Binder variants against a Roseobacteraceae acylphosphatase

A binder for this site on the acylphosphatase from Roseobacteraceae has to handle several kinds of chemistry at once. Two helices present hydrophobic side chains bordered by charges, and beside them a strand offers backbone groups for hydrogen bonding. The problem is to cover the greasy surface without stranding the polar groups around it. Everything said here about binding, both structures and outcomes, is computed rather than measured.

Target sequence: MSEIMSARIHLTGHVESPDFPRWIARHAHKLGLDHVTTEQVPSGLQVTAVGAEEMLQALALGMSLGPESVLVETMTITTAACARQGR

Starting 92-residue minibinder: QSFEEILREVAEKLGLSPEVEKAFAGKNLEGMLEKLEERAKNGKEVTIPFNPSEELLEIIFSQISEDIFVRFNLEFTKAFKAQKRKEEAAAQ

At the start, binder Val46, Ile48 and Phe50 pair their backbones with target Ile77, Met75 and Glu73. Binder Leu29, Met32 and Leu36, in the third helix, cover the area around target Ala60, Leu61 and Leu65, while the binder's fifth helix runs across both target helices. This design is the current lead until a variant scores above it.

The first variant combines F50K and D67W, and computed binding goes down sharply. In the lead, binder loop residue Phe50 rests against target Ser64 and Val72 through Met75, while binder Asp67, in the fifth helix, forms a salt bridge with target Lys30. The variant has no reliable predicted pose. Putting a charge near target Val72 and Met75 could be costly, as could losing the salt bridge, but the effects cannot be separated. Both replacements are dropped.

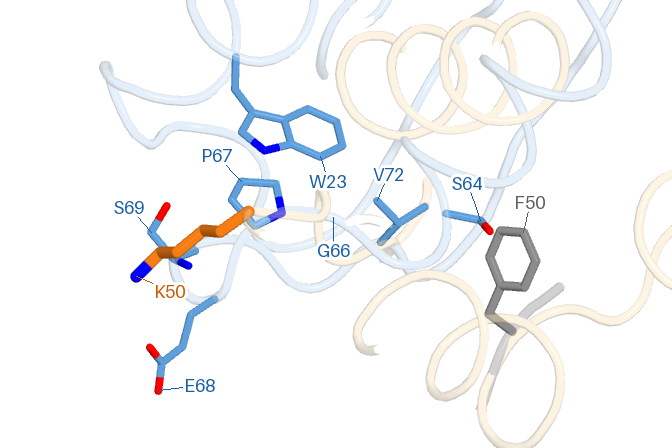
F50K overlaid on the earlier pose, with the old side chain gray, the new one orange, and target residues including Ser64 and Val72 blue. Here and below, any dashes link polar atoms that lie close in one sampled model; the text counts only contacts that most of the models share.

The pair L29I and I48F scores far below the current lead and is set aside. Binder Leu29 contacts target Leu61 and Leu65, and binder Ile48 pairs with the backbone of target Met75. Isoleucine branches closer to the backbone than leucine, and phenylalanine adds bulk to the strand. Either might spoil the fit, though the new placement is too uncertain to tell.

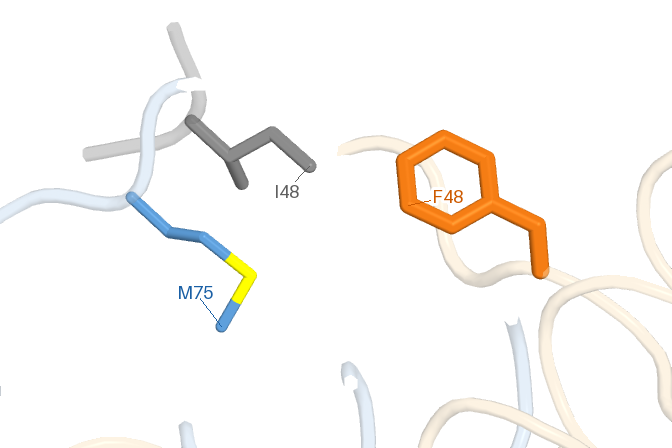
I48F superimposed on the earlier pose beside target Met75.

With F61Y and E66D, predicted binding is essentially unchanged. In the binder's fourth helix, Tyr61 keeps the ring's contacts with target Gly66, Pro67 and Glu68 and adds hydrogen bonds to the backbone of target Leu65 and Gly66. In the fifth helix, the shorter Asp66 preserves the salt bridge to target Arg26 but trades contact with target Trp23 for His27. The rearrangement brings no net benefit, so the lead stands.

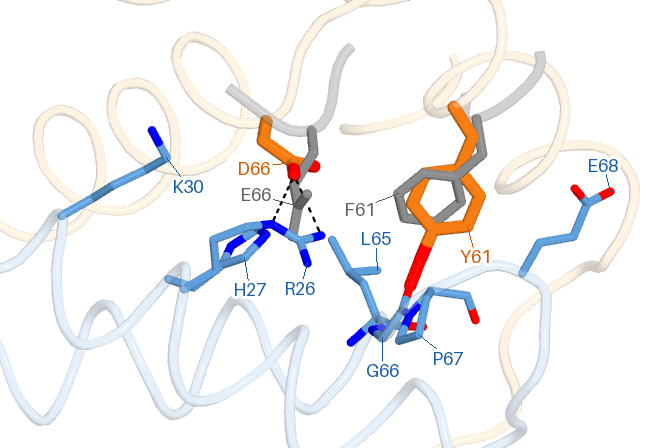
F61Y and E66D with target Arg26, His27 and Leu65 through Glu68.

For R39Q, in the binder's third helix, computed binding goes up by a large margin. Binder Arg39 hydrogen-bonds to the backbone of target Ile77 and lies against Thr78 and Thr79. Glutamine stays against target Thr78 and hydrogen-bonds to Thr79, while binder Lys81 gains a salt bridge to target Glu53. A shorter, neutral amide probably suits these uncharged threonines better than arginine, whose charge is costly to pull from water. This variant becomes the current lead.

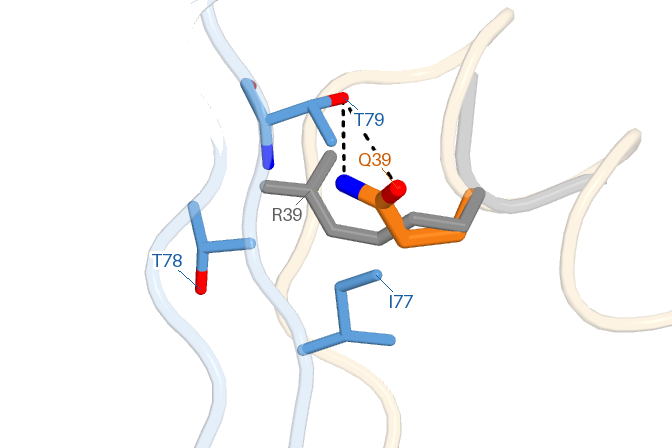
R39Q with target Ile77, Thr78 and Thr79.

K78R, in the fifth helix, scores about level with the lead. Binder Lys78 only grazes target Glu54 and Met55, whereas arginine forms a salt bridge with that glutamate. Surface ion pairs often add little because water already solvates both partners, which may be the case here. Lysine stays.

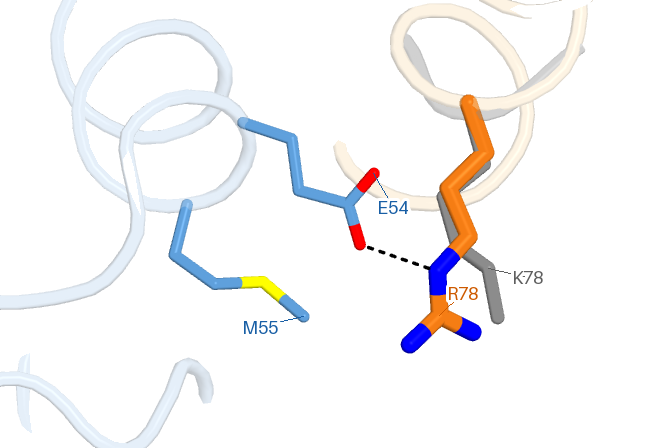
K78R with target Glu54 and Met55.

Combining E45P with K81R leaves predicted binding much the same. Proline loosens the binder loop's contact with target Thr76. In the fifth helix, binder Arg81 keeps lysine's salt bridge to target Glu53 and hydrogen bond to Gln57, and adds a salt bridge to target Glu54. The changes may cancel or may each matter little, and neither is kept.

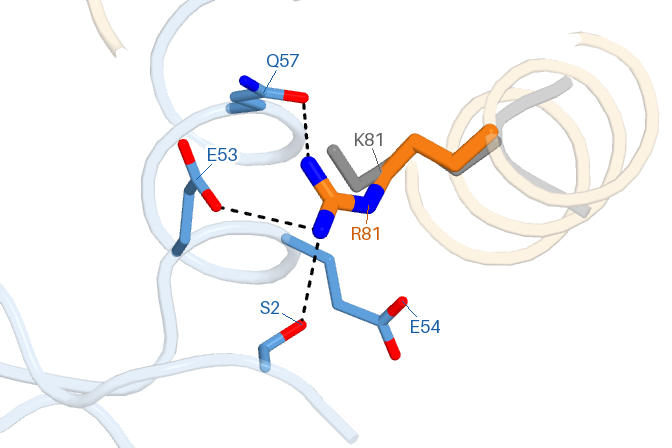
K81R with target Glu53, Glu54 and Gln57.

The variant carrying L36W and T47V is computed to be roughly neutral. Like leucine, binder Trp36 contacts target Gln57, Ala60 and Ile77. It also reaches target Leu56 and Thr79 and hydrogen-bonds to Glu53, though the backbone hydrogen bond to Gln57 goes. On the binder strand, Val47 replaces a hydrogen bond to target Thr76 with simple packing, and nearby binder Gln39 loses its hydrogen bond to target Thr79. There appears to be room for a large ring, but the lead is retained.

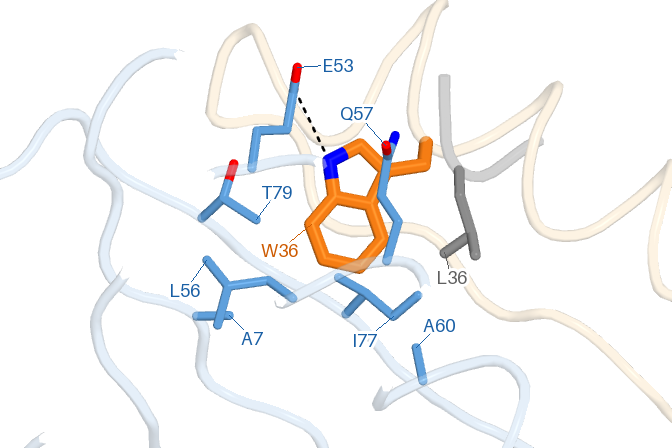
L36W among target Glu53, Leu56, Gln57, Ala60, Ile77 and Thr79.

A variant with V46Y and K81S is predicted to bind more weakly and is not carried forward. Binder Val46 pairs with the backbone of target Ile77, but Tyr46 loses that pairing and merely brushes target Met75. Binder Ser81 still touches target Glu54 but lacks lysine's polar links to Glu53 and Gln57. Either loss could explain the decline.

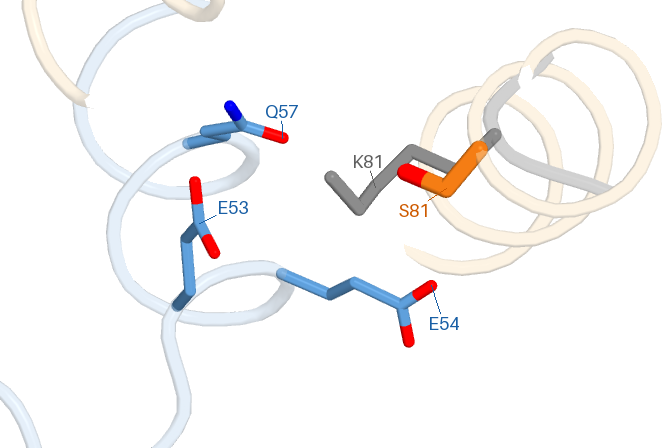
K81S with target Glu53, Glu54 and Gln57.

When E66D accompanies N73F, predicted binding is greatly reduced, and the lead holds. Beforehand, binder Glu66 meets target Trp23 and Arg26, and binder Asn73, farther along the fifth helix, touches target Leu61. Afterward there is no dependable pose. Since E66D is tolerated alongside F61Y, suspicion falls on the bulky phenylalanine, although no variant tests it alone.

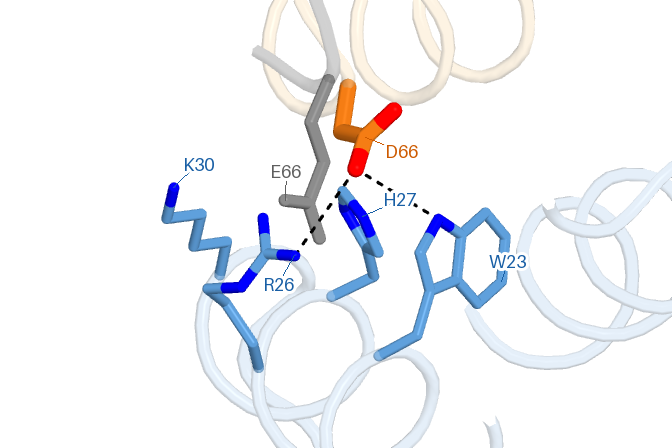
E66D with target Trp23, Arg26, His27 and Lys30.

E66W with F69L is computed to be strongly unfavorable, so both are discarded. Tryptophan cannot reproduce the salt bridge from binder Glu66 to target Arg26. Leucine reshapes the next helical turn, where binder Phe69 contacts target Trp23, His27, Gly62 and Leu65. Lost charge pairing or crowding is plausible, but the model cannot place this variant well enough to assign a cause.

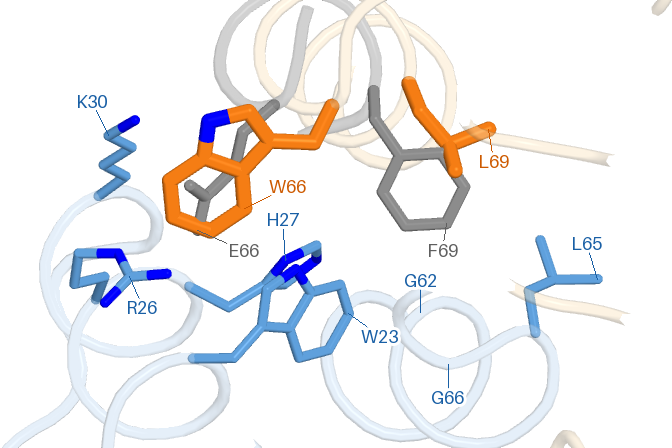
E66W and F69L overlaid on the earlier pose near target Trp23, Arg26, His27 and Leu65.

Q39N shortens the binder's amide side chain by one carbon, and computed binding goes down. Asparagine retains glutamine's contact with target Thr78 and hydrogen bond to Thr79, and even adds hydrogen bonds to the backbone of target Ile77 and Thr79. The contacts do not explain the decline, a reminder that more interactions need not mean a better design. Glutamine remains.

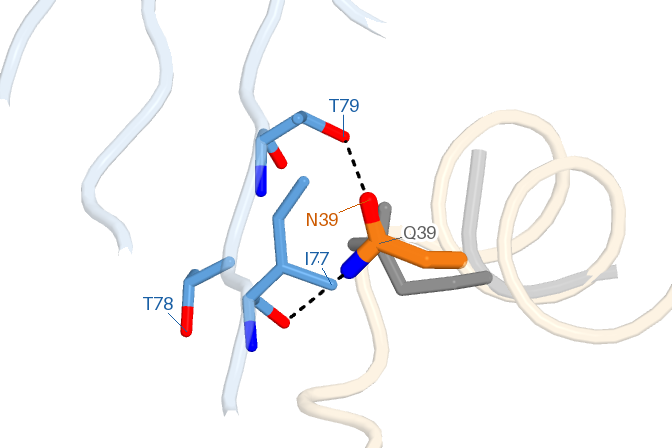
Q39N with target Ile77, Thr78 and Thr79.

On its own, F61Y makes no appreciable difference to predicted binding. Either ring lies against target Gly66, Pro67 and Glu68, and tyrosine adds a hydrogen bond to the Gly66 backbone. That bond may only repay the cost of removing the hydroxyl from water. The lead keeps phenylalanine.

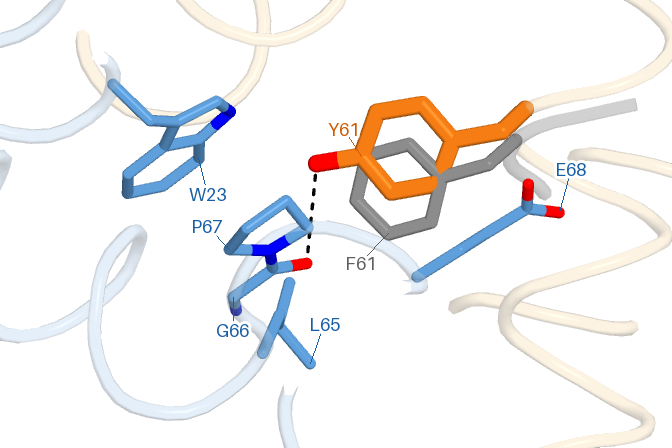
F61Y with target Trp23 and Leu65 through Glu68.

Together, E37K and P49K score far below the current lead and are rejected. Binder Glu37, in the third helix, sits near the like charge of target Glu53, so reversing it looks attractive on paper. Binder Pro49 has only glancing contact with target Glu73 and Thr74, but its rigid ring may shape the pairing strand. Without a trustworthy pose or separate tests, the cause stays open.

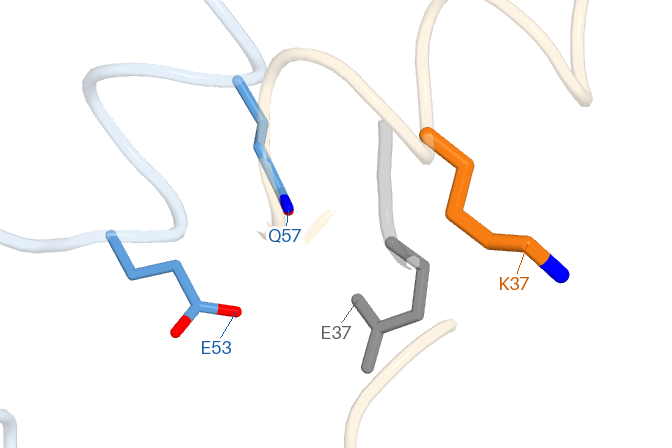
E37K superimposed on the earlier pose near target Glu53 and Gln57.

For L57F and E58I, both in the fourth helix, computed binding goes down steeply. Binder Leu57 skims target Leu65, Val70 and Leu71, and binder Glu58 lies near target Glu68. The variant removes that potential repulsion, yet no convincing complex emerges. Added bulk and hydrophobicity may disturb the helix's packing. The lead is unchanged.

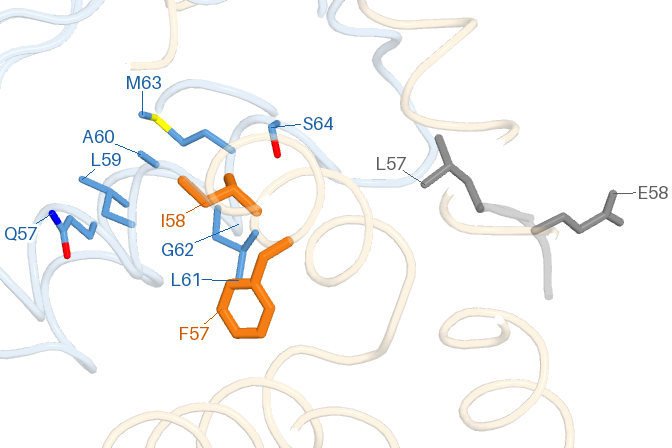
L57F and E58I overlaid on the earlier pose, with target Gln57 through Ser64.

With E54K and L57D in the same helix, the binder is predicted to bind more tightly. Binder Lys54 touches target Leu71 as the glutamate does, and binder Asp57 remains at the fringe of target Leu65, Val70 and Leu71, now also grazing Glu68. These nearly unchanged contacts offer no clear explanation, and neither replacement can be credited alone. Both enter the current lead.

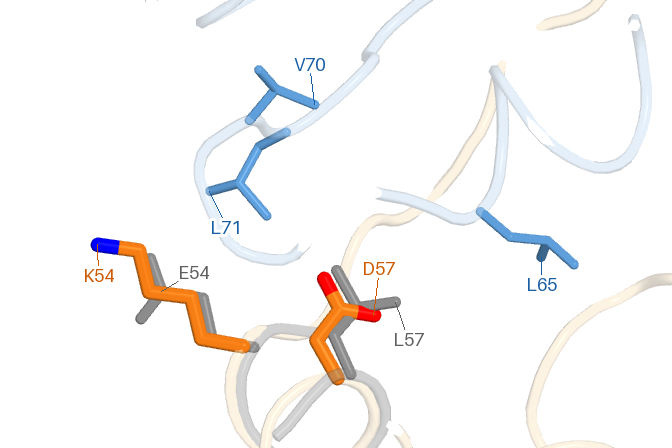
E54K and L57D with target Leu65, Val70 and Leu71.

F50A is computed to be favorable and is carried forward. Binder Ala50 gives up packing against target Ser64 and Glu73 through Met75, but keeps the Val72 contact and the backbone pairing with Glu73. Meanwhile binder Met32, Leu33 and Pro52 gain contacts with target Met75, Leu61 and Val72, respectively. A small side chain may let its neighbors settle closer. This also suggests that the result for F50K with D67W reflects something other than simple loss of the ring.

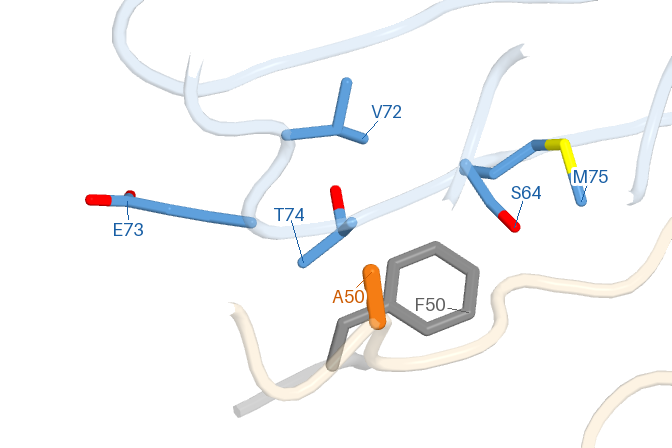
F50A with target Ser64 and Val72 through Met75.

Pairing F69S with F76L in the fifth helix improves predicted binding, giving a new lead. Binder Phe69 presses against target Trp23, His27, Gly62 and Leu65, whereas serine only just reaches Trp23 and His27. Binder position 76 has marginal contact with target Leu61 either way. Less bulk might help the helix seat itself, but the contacts do not establish this or show which replacement matters.

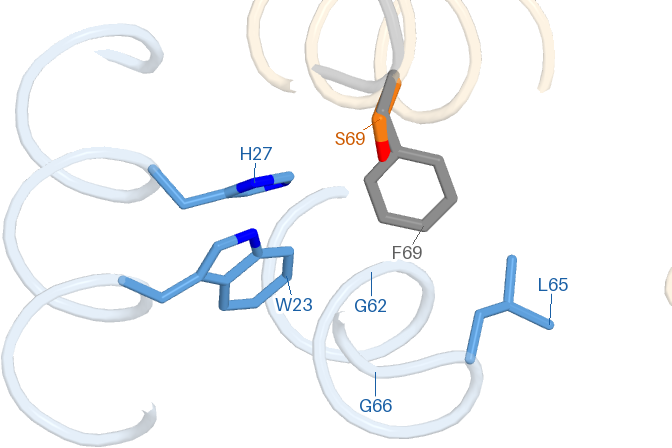
F69S with target Trp23, His27, Gly62, Leu65 and Gly66.

This lead is the best design of the series. It carries R39Q, F50A, E54K, L57D, F69S and F76L, scores far above the start, and has a confidently predicted interface.

Final sequence: QSFEEILREVAEKLGLSPEVEKAFAGKNLEGMLEKLEEQAKNGKEVTIPANPSKELDEIIFSQISEDISVRFNLELTKAFKAQKRKEEAAAQ

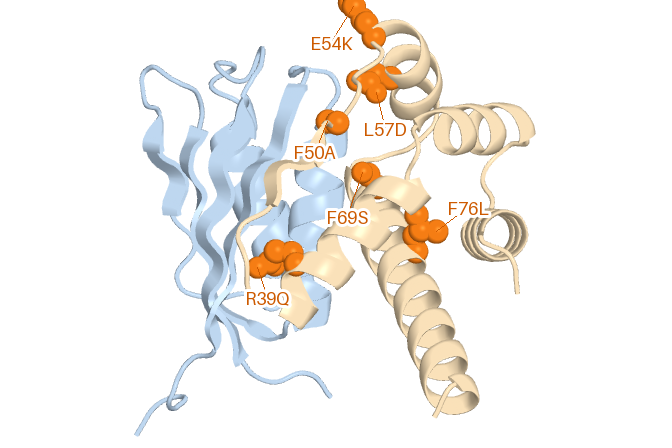
The final complex, with the target pale blue, the binder pale orange, and side chains that differ from the start as orange spheres.

The predictions favor a binder whose backbone at positions 46, 48 and 50 pairs with the target strand at Ile77, Met75 and Glu73. The clearest side-chain preferences lie along this strand: binder position 39 favors glutamine over both arginine and asparagine, and position 50 favors alanine over phenylalanine. Hydrophobic binder residues Leu29, Leu36 and Phe61 cover target Leu65, Ala60 and Pro67, while binder Val70 and Leu74 cover target Leu31. Around them, binder Glu66 and Asp67 supply negative charges for target Arg26 and Lys30, binder Asn73 hydrogen-bonds to target His27, and binder Lys81 supplies a long, positive side chain for target Glu53.

The remaining advice rests largely on paired replacements and is less certain. On the binder, the predictions favor Lys54 with Asp57, and the smaller Ser69 with Leu76. They argue for caution with new aromatic rings at binder positions 46, 48, 57, 66, 67 and 73, lysine at 37, 49 or 50, and serine at 81. An extra hydrogen bond from position 61 or salt bridge from position 78 brings no clear predicted gain.